Antibody variants against an HTH arsR-type domain-containing protein

The target, an HTH arsR-type domain-containing protein from Pseudomonadota: MNTVVTPADPQWVVKALCALAQINRLNVFRLLVVAGQDGMYPGDMAVALGVPSNSLSFHLKELLHCELVSQEREGRNLRYRANLSRMQNLLVFLTDECCKGQACFELPSIDCQDPDCESESERKVKSKSLSV

The starting antibody Fv: VH: QVQLVQSGAEVKKPGASVKVSCKASGYTFLLHLLHWVRQAPGQGLEWVGWINPVDDDTFYAQKFRGRVTMTRDTSISTAYMELSRLRSDDTAVYYCARMGLIKHPGALDYWGRGTLVTVSS VL: QAVLTQPPSVSGAPGQRVTISCTGSSSNFGAGFEVHWYQQLPGTAPKLLIYGNNNRPHGVPDRFSGSKSGTSASLAITGLQAEDEADYYCQSADSISGALVFGGGTQLTVL

A model of the two together, with the target as the first chain:
Amino acid sequence: MNTVVTPADPQWVVKALCALAQINRLNVFRLLVVAGQDGMYPGDMAVALGVPSNSLSFHLKELLHCELVSQEREGRNLRYRANLSRMQNLLVFLTDECCKGQACFELPSIDCQDPDCESESERKVKSKSLSV
Amino acid sequence: QVQLVQSGAEVKKPGASVKVSCKASGYTFLLHLLHWVRQAPGQGLEWVGWINPVDDDTFYAQKFRGRVTMTRDTSISTAYMELSRLRSDDTAVYYCARMGLIKHPGALDYWGRGTLVTVSS
Amino acid sequence: QAVLTQPPSVSGAPGQRVTISCTGSSSNFGAGFEVHWYQQLPGTAPKLLIYGNNNRPHGVPDRFSGSKSGTSASLAITGLQAEDEADYYCQSADSISGALVFGGGTQLTVL
């Protein structure tokens, strides 16, 4: 499947940045980024952060509303994951038109669904795209 | 490197109180819960509670509620656990332990060496 | 004051594989809480061995592994070595009490 990068809606970008501008929501998002595809249950997030369950529920709803996280029902439990595609959309928006259309820096891939996502060792293949 | 340095051993009589300290270094003190866990001689681990250093919020195991008070002094990155109305079955090693956040989320990832509290007549 | 259930002891010969079980309930493992494992060598503080069911912290050999399914969790040790002789504790959280809960501990003897 060939995915065309669509410019993020500026209104969504503002909403996403506002959702992340709170320390508990920031930490929730970072916990889910670290959890990767395994995701995390709200109970485990509450344990790590030391926050009440209903306060955590409000934080998760804010992140869910702006699509920075996703949820999956597993019986009576809800598993949450970071929506790394939306985070990438945010980063692309913020760096779009950088240096008058020339790439100032390489945008990191934050998608660990790469079949060869193994160790963190510095393994680079020089086949990256260049701007004209 | 993360370190949790605890105060020395204490000997107390029944009915007294004890206050154990835990000085943190090598990480941002305000970002991590500090838990207290005790271990009676020859016994397993028993959770006592936690303190959140950023806002002084606490949560105690029901068994200790009313007898334990956890505090901290952010200026010296130190947490304290005070246990009152001591009984002989409070004899234990008392550990402080850091709750993992970004690395090791939900696990007690670094522990102090423990403080032996002995309660005897 | 929910408690996770572990066997009191297990033993194995050097080079063998041993497993240590940890059985929870609907309010901990069944509520989706993860399991963490600690190794306590004689006379020392516990040390994190496995977190988040099956993750090894830096420095823990790959012969230690964990799993969780339903209300059961397991720690496996392959290639058993003399220095593995220790007490092992599982730990989770409980939705009813809001507390952390530990297993009773398992004494591993290397024969």

The site centres on helical target residues from Asn27 to Val34 and from Gly43 to Leu49, with loop residues such as Asp38, Met40 and Gly50, and Asn77 on a strand. Antibody residues are marked HC (heavy chain) or LC (light chain) and numbered sequentially along each chain. Every structure here is computed, and the variants are ranked by a model's assessment of their interfaces, with nothing measured.

1. What happens when HC Ile102→Gly removes a side chain from CDR-H3? Predicted affinity is lower than for the starting design, which remains the baseline, the design each step is compared with. The isoleucine rests against target Arg30 and Val34, whereas the glycine variant cannot be placed reliably on the target. Losing nonpolar surface and loosening the loop may both contribute.

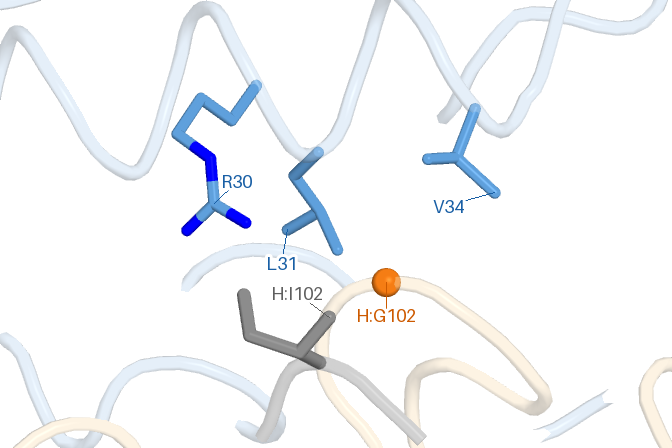
HC Ile102→Gly, with the old residue in gray, the new in orange, and target Arg30, Leu31 and Val34 in blue. These views use one predicted model apiece and draw its polar contacts as dashes; only those that persist from model to model count as bonds in the text.

2. How does a long, charged side chain fare there, in HC Ile102→Lys? It also lowers predicted affinity, and the baseline stays. The modelled complex is too uncertain to show what replaces the isoleucine's contacts, but a positive charge plausibly suits neither the positive target Arg30 nor the nonpolar Val34.

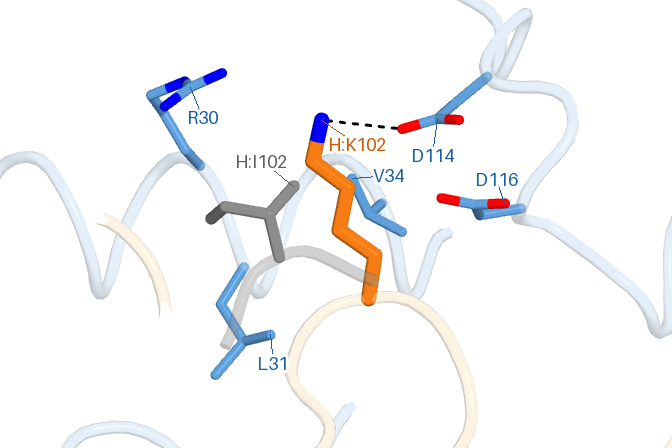
HC Ile102→Lys beside target Arg30, Leu31, Val34, Asp114 and Asp116.

3. What comes of pairing HC Leu33→Phe in CDR-H1 with HC His104→Leu in CDR-H3? The pair has lower predicted affinity and is set aside. In the baseline, HC Leu33 lies against target Gly50, while HC His104 makes no lasting contact. The variant has no dependable binding arrangement. A rigid ring might crowd the target backbone at Gly50, but either mutation could be responsible.

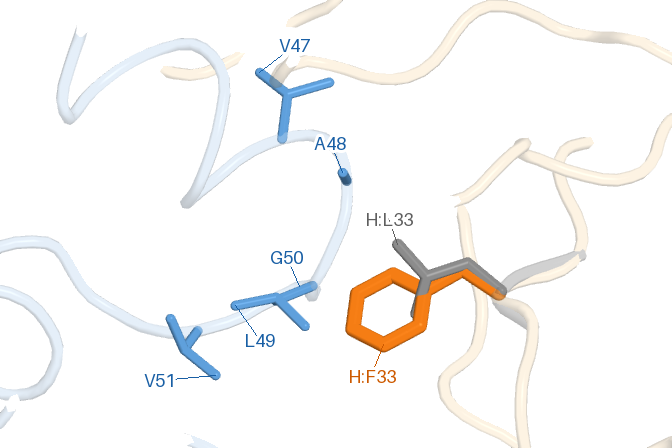
HC Leu33→Phe, with the variant laid onto the earlier design's pose near target residues Val47 to Val51.

4. What does LC Glu34→Met do in CDR-L1? Predicted affinity is far higher, and this variant becomes the baseline. The glutamate sits against target Asp44 and forms a backbone hydrogen bond to it, but also brings two negative charges close together. Methionine keeps both the packing and the hydrogen bond while carrying no charge, so relief from repulsion is the likely explanation.

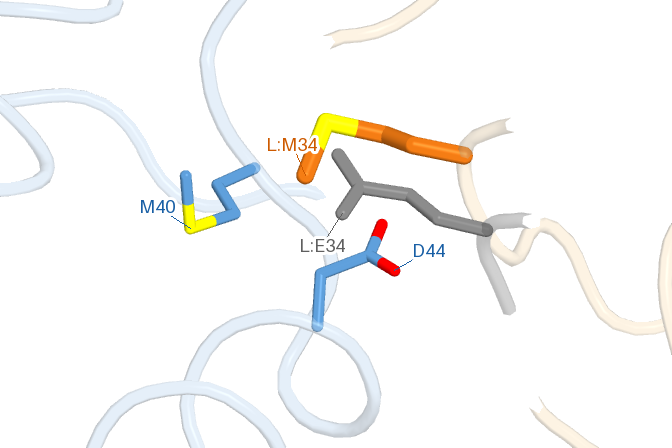
LC Glu34→Met with target Met40 and Asp44.

5. How does LC Arg56→His in CDR-L2 affect the design? Predicted affinity stays about the same, so the arginine remains. It only grazes target Asp116, outside the main site, and histidine finds no consistent partner. Such a marginal contact apparently contributes little, even between opposite charges.

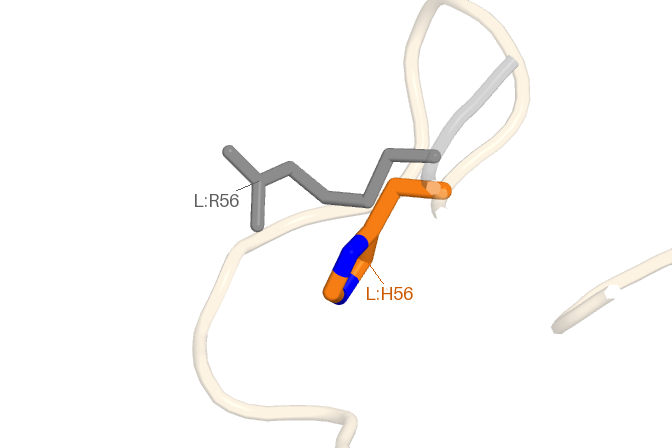
LC Arg56→His, with no target residue near enough to be drawn.

6. What follows from exchanging one positive side chain for another, with HC Lys103→Arg in CDR-H3? There is little change in predicted affinity, and the baseline holds. The lysine brushes target Asp116, while arginine has no persistent contact. Although it adjoins the sensitive HC position 102, this residue seems to bear little of the interface.

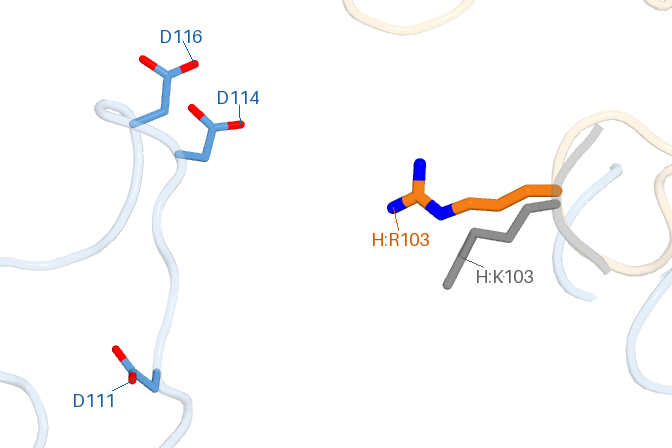
HC Lys103→Arg near target Asp111, Asp114 and Asp116.

7. How is an aromatic ring received, in HC Ile102→Phe? It gives higher predicted affinity and is carried forward. In the baseline entering this step, the isoleucine packs against target Arg30 alone, whereas phenylalanine reaches Asn27, Arg30 and Leu31. These residues lie about a helical turn apart, and a broad ring probably covers their shared surface more fully than a compact, branched side chain can.

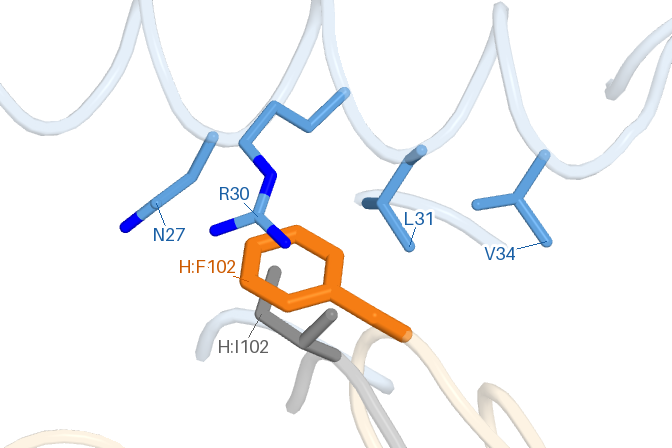
HC Ile102→Phe with target Asn27, Arg30, Leu31 and Val34.

8. What is the effect of HC Leu34→Ile in CDR-H1 together with LC Asn55→Lys in CDR-L2? Predicted affinity is essentially unchanged, and the pair is not adopted. Neither residue at HC position 34 engages the target steadily. Nor does LC Asn55, but the lysine replacing it forms a salt bridge with target Asp38. The bridge may barely repay the cost of drawing charges out of water, or the HC mutation may offset it.

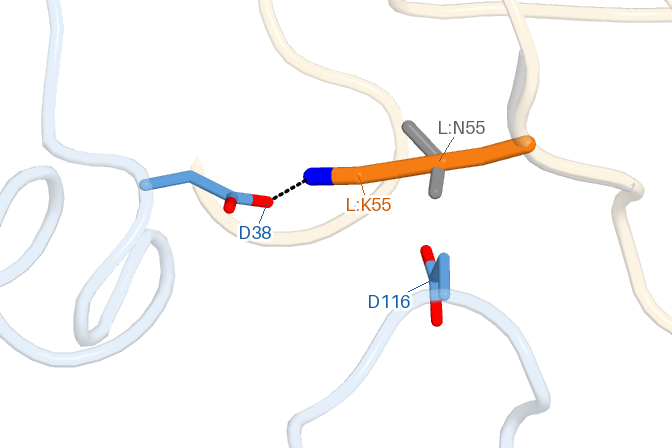
LC Asn55→Lys near target Asp38 and Asp116, with the earlier binder laid onto the variant's pose.

9. What does a negative charge do in CDR-H3, through HC Phe102→Asp? Predicted affinity is far lower, so phenylalanine stays. Aspartate forms a salt bridge with target Arg30 but gives up the ring's packing across Asn27, Arg30 and Leu31. Nearby, HC Pro105 gains contact with target Val34, while HC Leu101 loses target Ala48. The charge pair appears to be a poor substitute for broad nonpolar coverage.

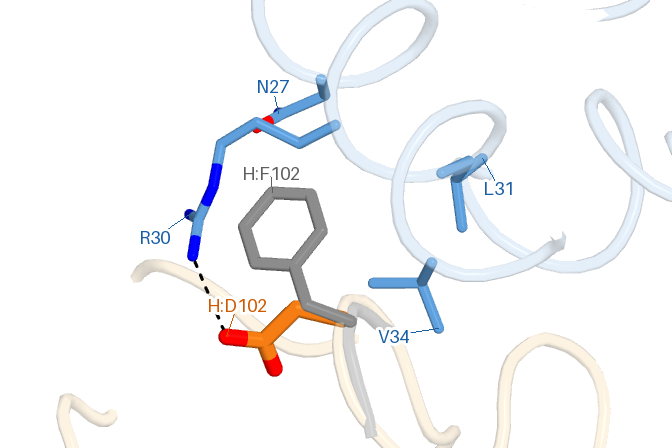
HC Phe102→Asp beside target Asn27, Arg30, Leu31 and Val34.

10. How does LC Phe29→Ile in CDR-L1 combine with LC Asn55→Lys? Together they yield higher predicted affinity, and both enter the baseline. The lysine again makes the salt bridge to target Asp38 that asparagine lacks. LC position 29 has no regular target contact before or after, yet nearby LC Ala31 gains a backbone hydrogen bond to target Asn77. The isoleucine may let its loop settle differently, but neither mutation is tested alone, so the credit belongs to the pair.

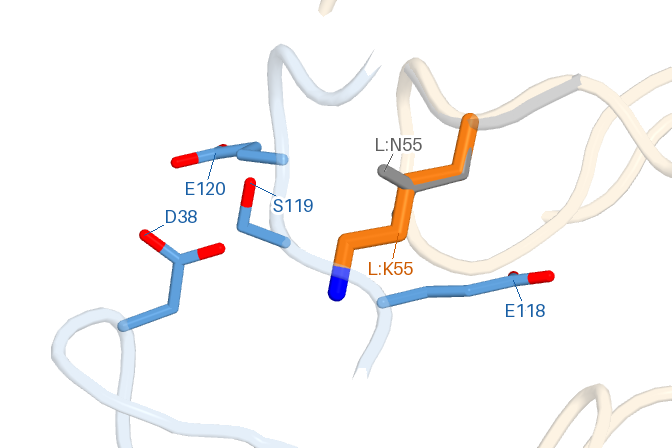
LC Asn55→Lys near target Asp38, Glu118, Ser119 and Glu120, with the earlier binder laid onto the variant's pose.

11. How does this baseline respond to HC Phe102→Gly? Its predicted affinity drops, and the mutation is left out. Where the ring covers target Asn27, Arg30 and Leu31, glycine only skims Val34. HC Met99 also loses its packing against target Val47, and LC Ala31 its hydrogen bond to target Asn77. This suggests that the ring helps seat both chains on the site.

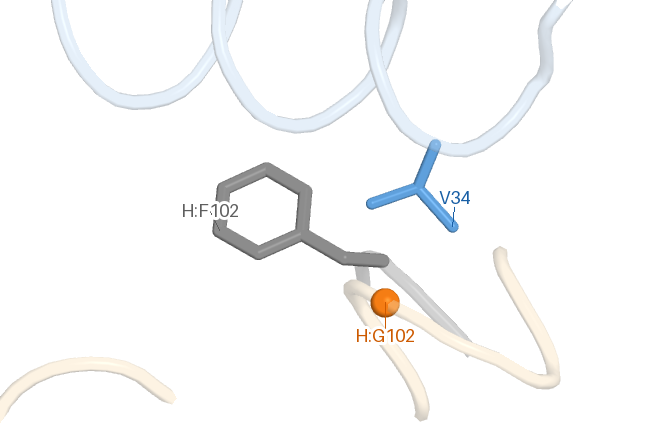
HC Phe102→Gly near target Val34, with the earlier binder laid onto the variant's pose.

12. What about HC Lys103→His alongside LC Asn54→Ser in CDR-L2? The variant is about level with the baseline in predicted affinity and does not replace it. The histidine leans on target Cys117, whereas the lysine has no stable partner in this baseline. LC position 54 makes no sustained contact with either side chain. As in steps 5 and 6, contacts with this outlying stretch of the target seem to matter little.

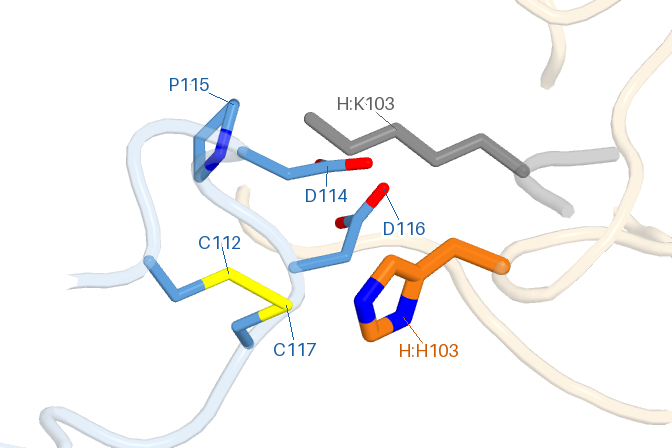
HC Lys103→His with target Cys112, Asp114, Pro115, Asp116 and Cys117.

13. What results from HC Met99→Glu at the start of CDR-H3? Predicted affinity is much lower, and methionine is retained. It lies against target Val47 and Ala48, a nonpolar patch suited to its flexible, oily side chain. The glutamate variant yields no trustworthy placement, so its contacts are unknown. The likely difficulty is burying a charge against side chains that cannot compensate for it.

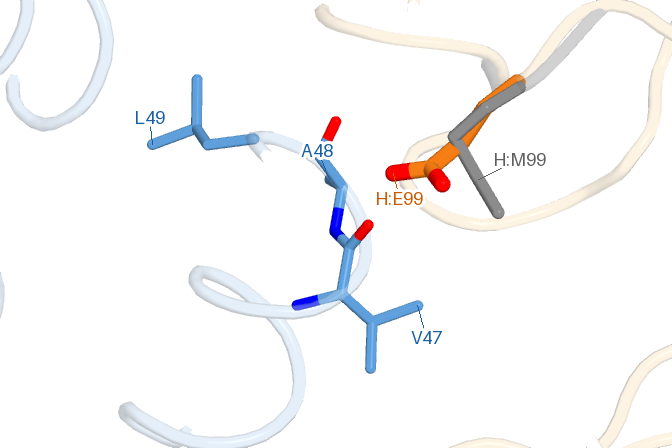
HC Met99→Glu, with the variant laid onto the earlier design's pose near target Val47, Ala48 and Leu49.

14. Where do LC Phe33→Lys in CDR-L1 and the framework mutation LC Tyr51→Leu leave the design? They leave it with lower predicted affinity, so neither is kept. The phenylalanine covers target Gly43 and Val47, while lysine instead hydrogen-bonds to the Gly43 backbone. HC Met99 also loses target Val47, and HC Pro105 loses target Met40. Reduced packing is a plausible cause, although LC position 51, with no steady contact in either form, could act indirectly.

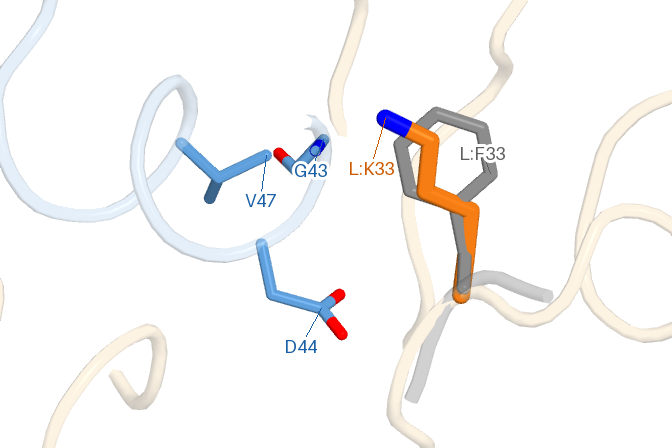
LC Phe33→Lys with target Gly43, Asp44 and Val47.

15. What happens when HC Phe102→Ala accompanies LC Phe33→Asp? Predicted affinity falls a long way, and the baseline stands. The HC ring normally meets target Asn27, Arg30 and Leu31, and the LC ring meets target Gly43 and Val47. With both replaced, the antibody's position becomes uncertain. Alanine is probably too small to cover its patch, and aspartate may be repelled by target Asp44, but their shares of the loss cannot be separated.

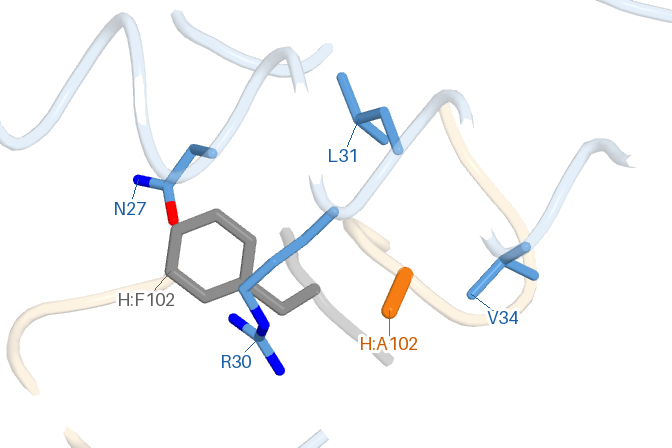
HC Phe102→Ala beside target Asn27, Arg30, Leu31 and Val34.

16. How does a neutral polar side chain compare, in LC Met34→Asn? Predicted affinity is much the same, and methionine stays. Asparagine preserves the packing and backbone hydrogen bond with target Asp44 and adds another hydrogen bond to it, without evident benefit. That such different neutral residues fare alike supports the inference that step 4 works mainly by removing a negative charge.

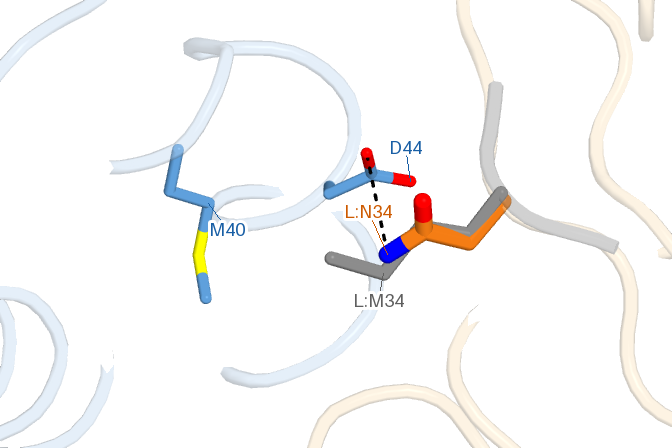
LC Met34→Asn with target Met40 and Asp44.

17. What do LC Arg56→Tyr and LC Pro57→Ala do together in CDR-L2? They make no appreciable difference to predicted affinity, and the baseline is unchanged. Neither position holds a contact with the target before or after, which probably explains why changes in charge, shape and backbone freedom are tolerated.

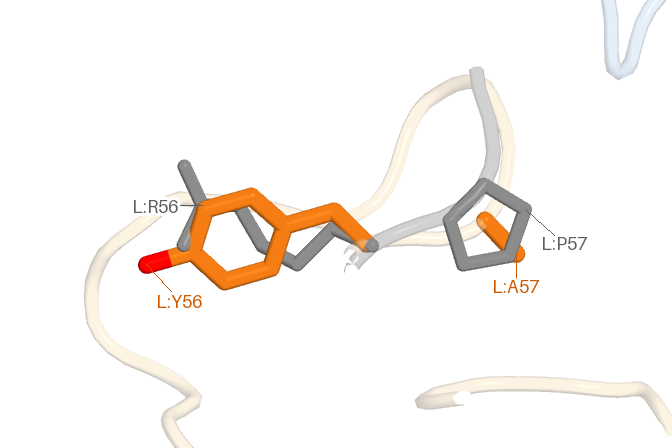
LC Arg56→Tyr and LC Pro57→Ala, with the earlier binder laid onto the variant's pose and no target residue near enough to be drawn.

The best design in the series carries HC Ile102→Phe, LC Phe29→Ile, LC Glu34→Met and LC Asn55→Lys. Its predicted affinity is far higher than that of the starting design, and its interface is modelled with confidence.

Its sequence: VH: QVQLVQSGAEVKKPGASVKVSCKASGYTFLLHLLHWVRQAPGQGLEWVGWINPVDDDTFYAQKFRGRVTMTRDTSISTAYMELSRLRSDDTAVYYCARMGLFKHPGALDYWGRGTLVTVSS VL: QAVLTQPPSVSGAPGQRVTISCTGSSSNIGAGFMVHWYQQLPGTAPKLLIYGNNKRPHGVPDRFSGSKSGTSASLAITGLQAEDEADYYCQSADSISGALVFGGGTQLTVL

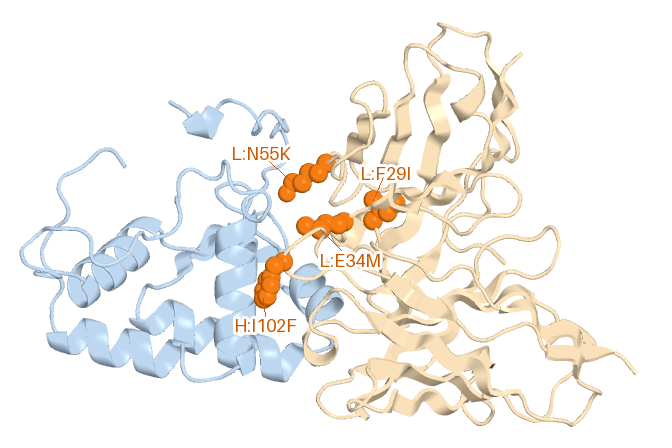
The whole final complex, with the target in pale blue, the binder in pale orange and the side chains that differ from the start as orange spheres.

Against this target, the predictions favor nonpolar coverage of the helical surfaces. HC position 102 does best with phenylalanine spread across target Asn27, Arg30 and Leu31. Isoleucine does less well, and glycine, lysine and aspartate each lower predicted affinity. HC Met99 suits target Val47 and Ala48, where glutamate is strongly disfavored. LC Phe33 appears to suit target Gly43 and Val47, although that evidence comes from paired mutations. The modelled interface is rounded out by HC Leu101 on target Leu31, Ala48 and Leu49, HC Leu33 and HC Trp50 around target Gly50, and HC Pro105 on target Met40.

Beside target Asp44, the predictions favor a neutral residue at LC position 34, either methionine or asparagine, that keeps the backbone hydrogen bond. They also favor LC Ile29 with LC Lys55, a combination that comes with a salt bridge to target Asp38 and a hydrogen bond from LC Ala31 to target Asn77. The mutations tried at HC position 103 and LC positions 54, 56 and 57 make little difference. What the predictions disfavor is a negative charge next to target Asp44, a small or charged residue on the nonpolar patches, and giving up broad packing for a lone salt bridge or hydrogen bond.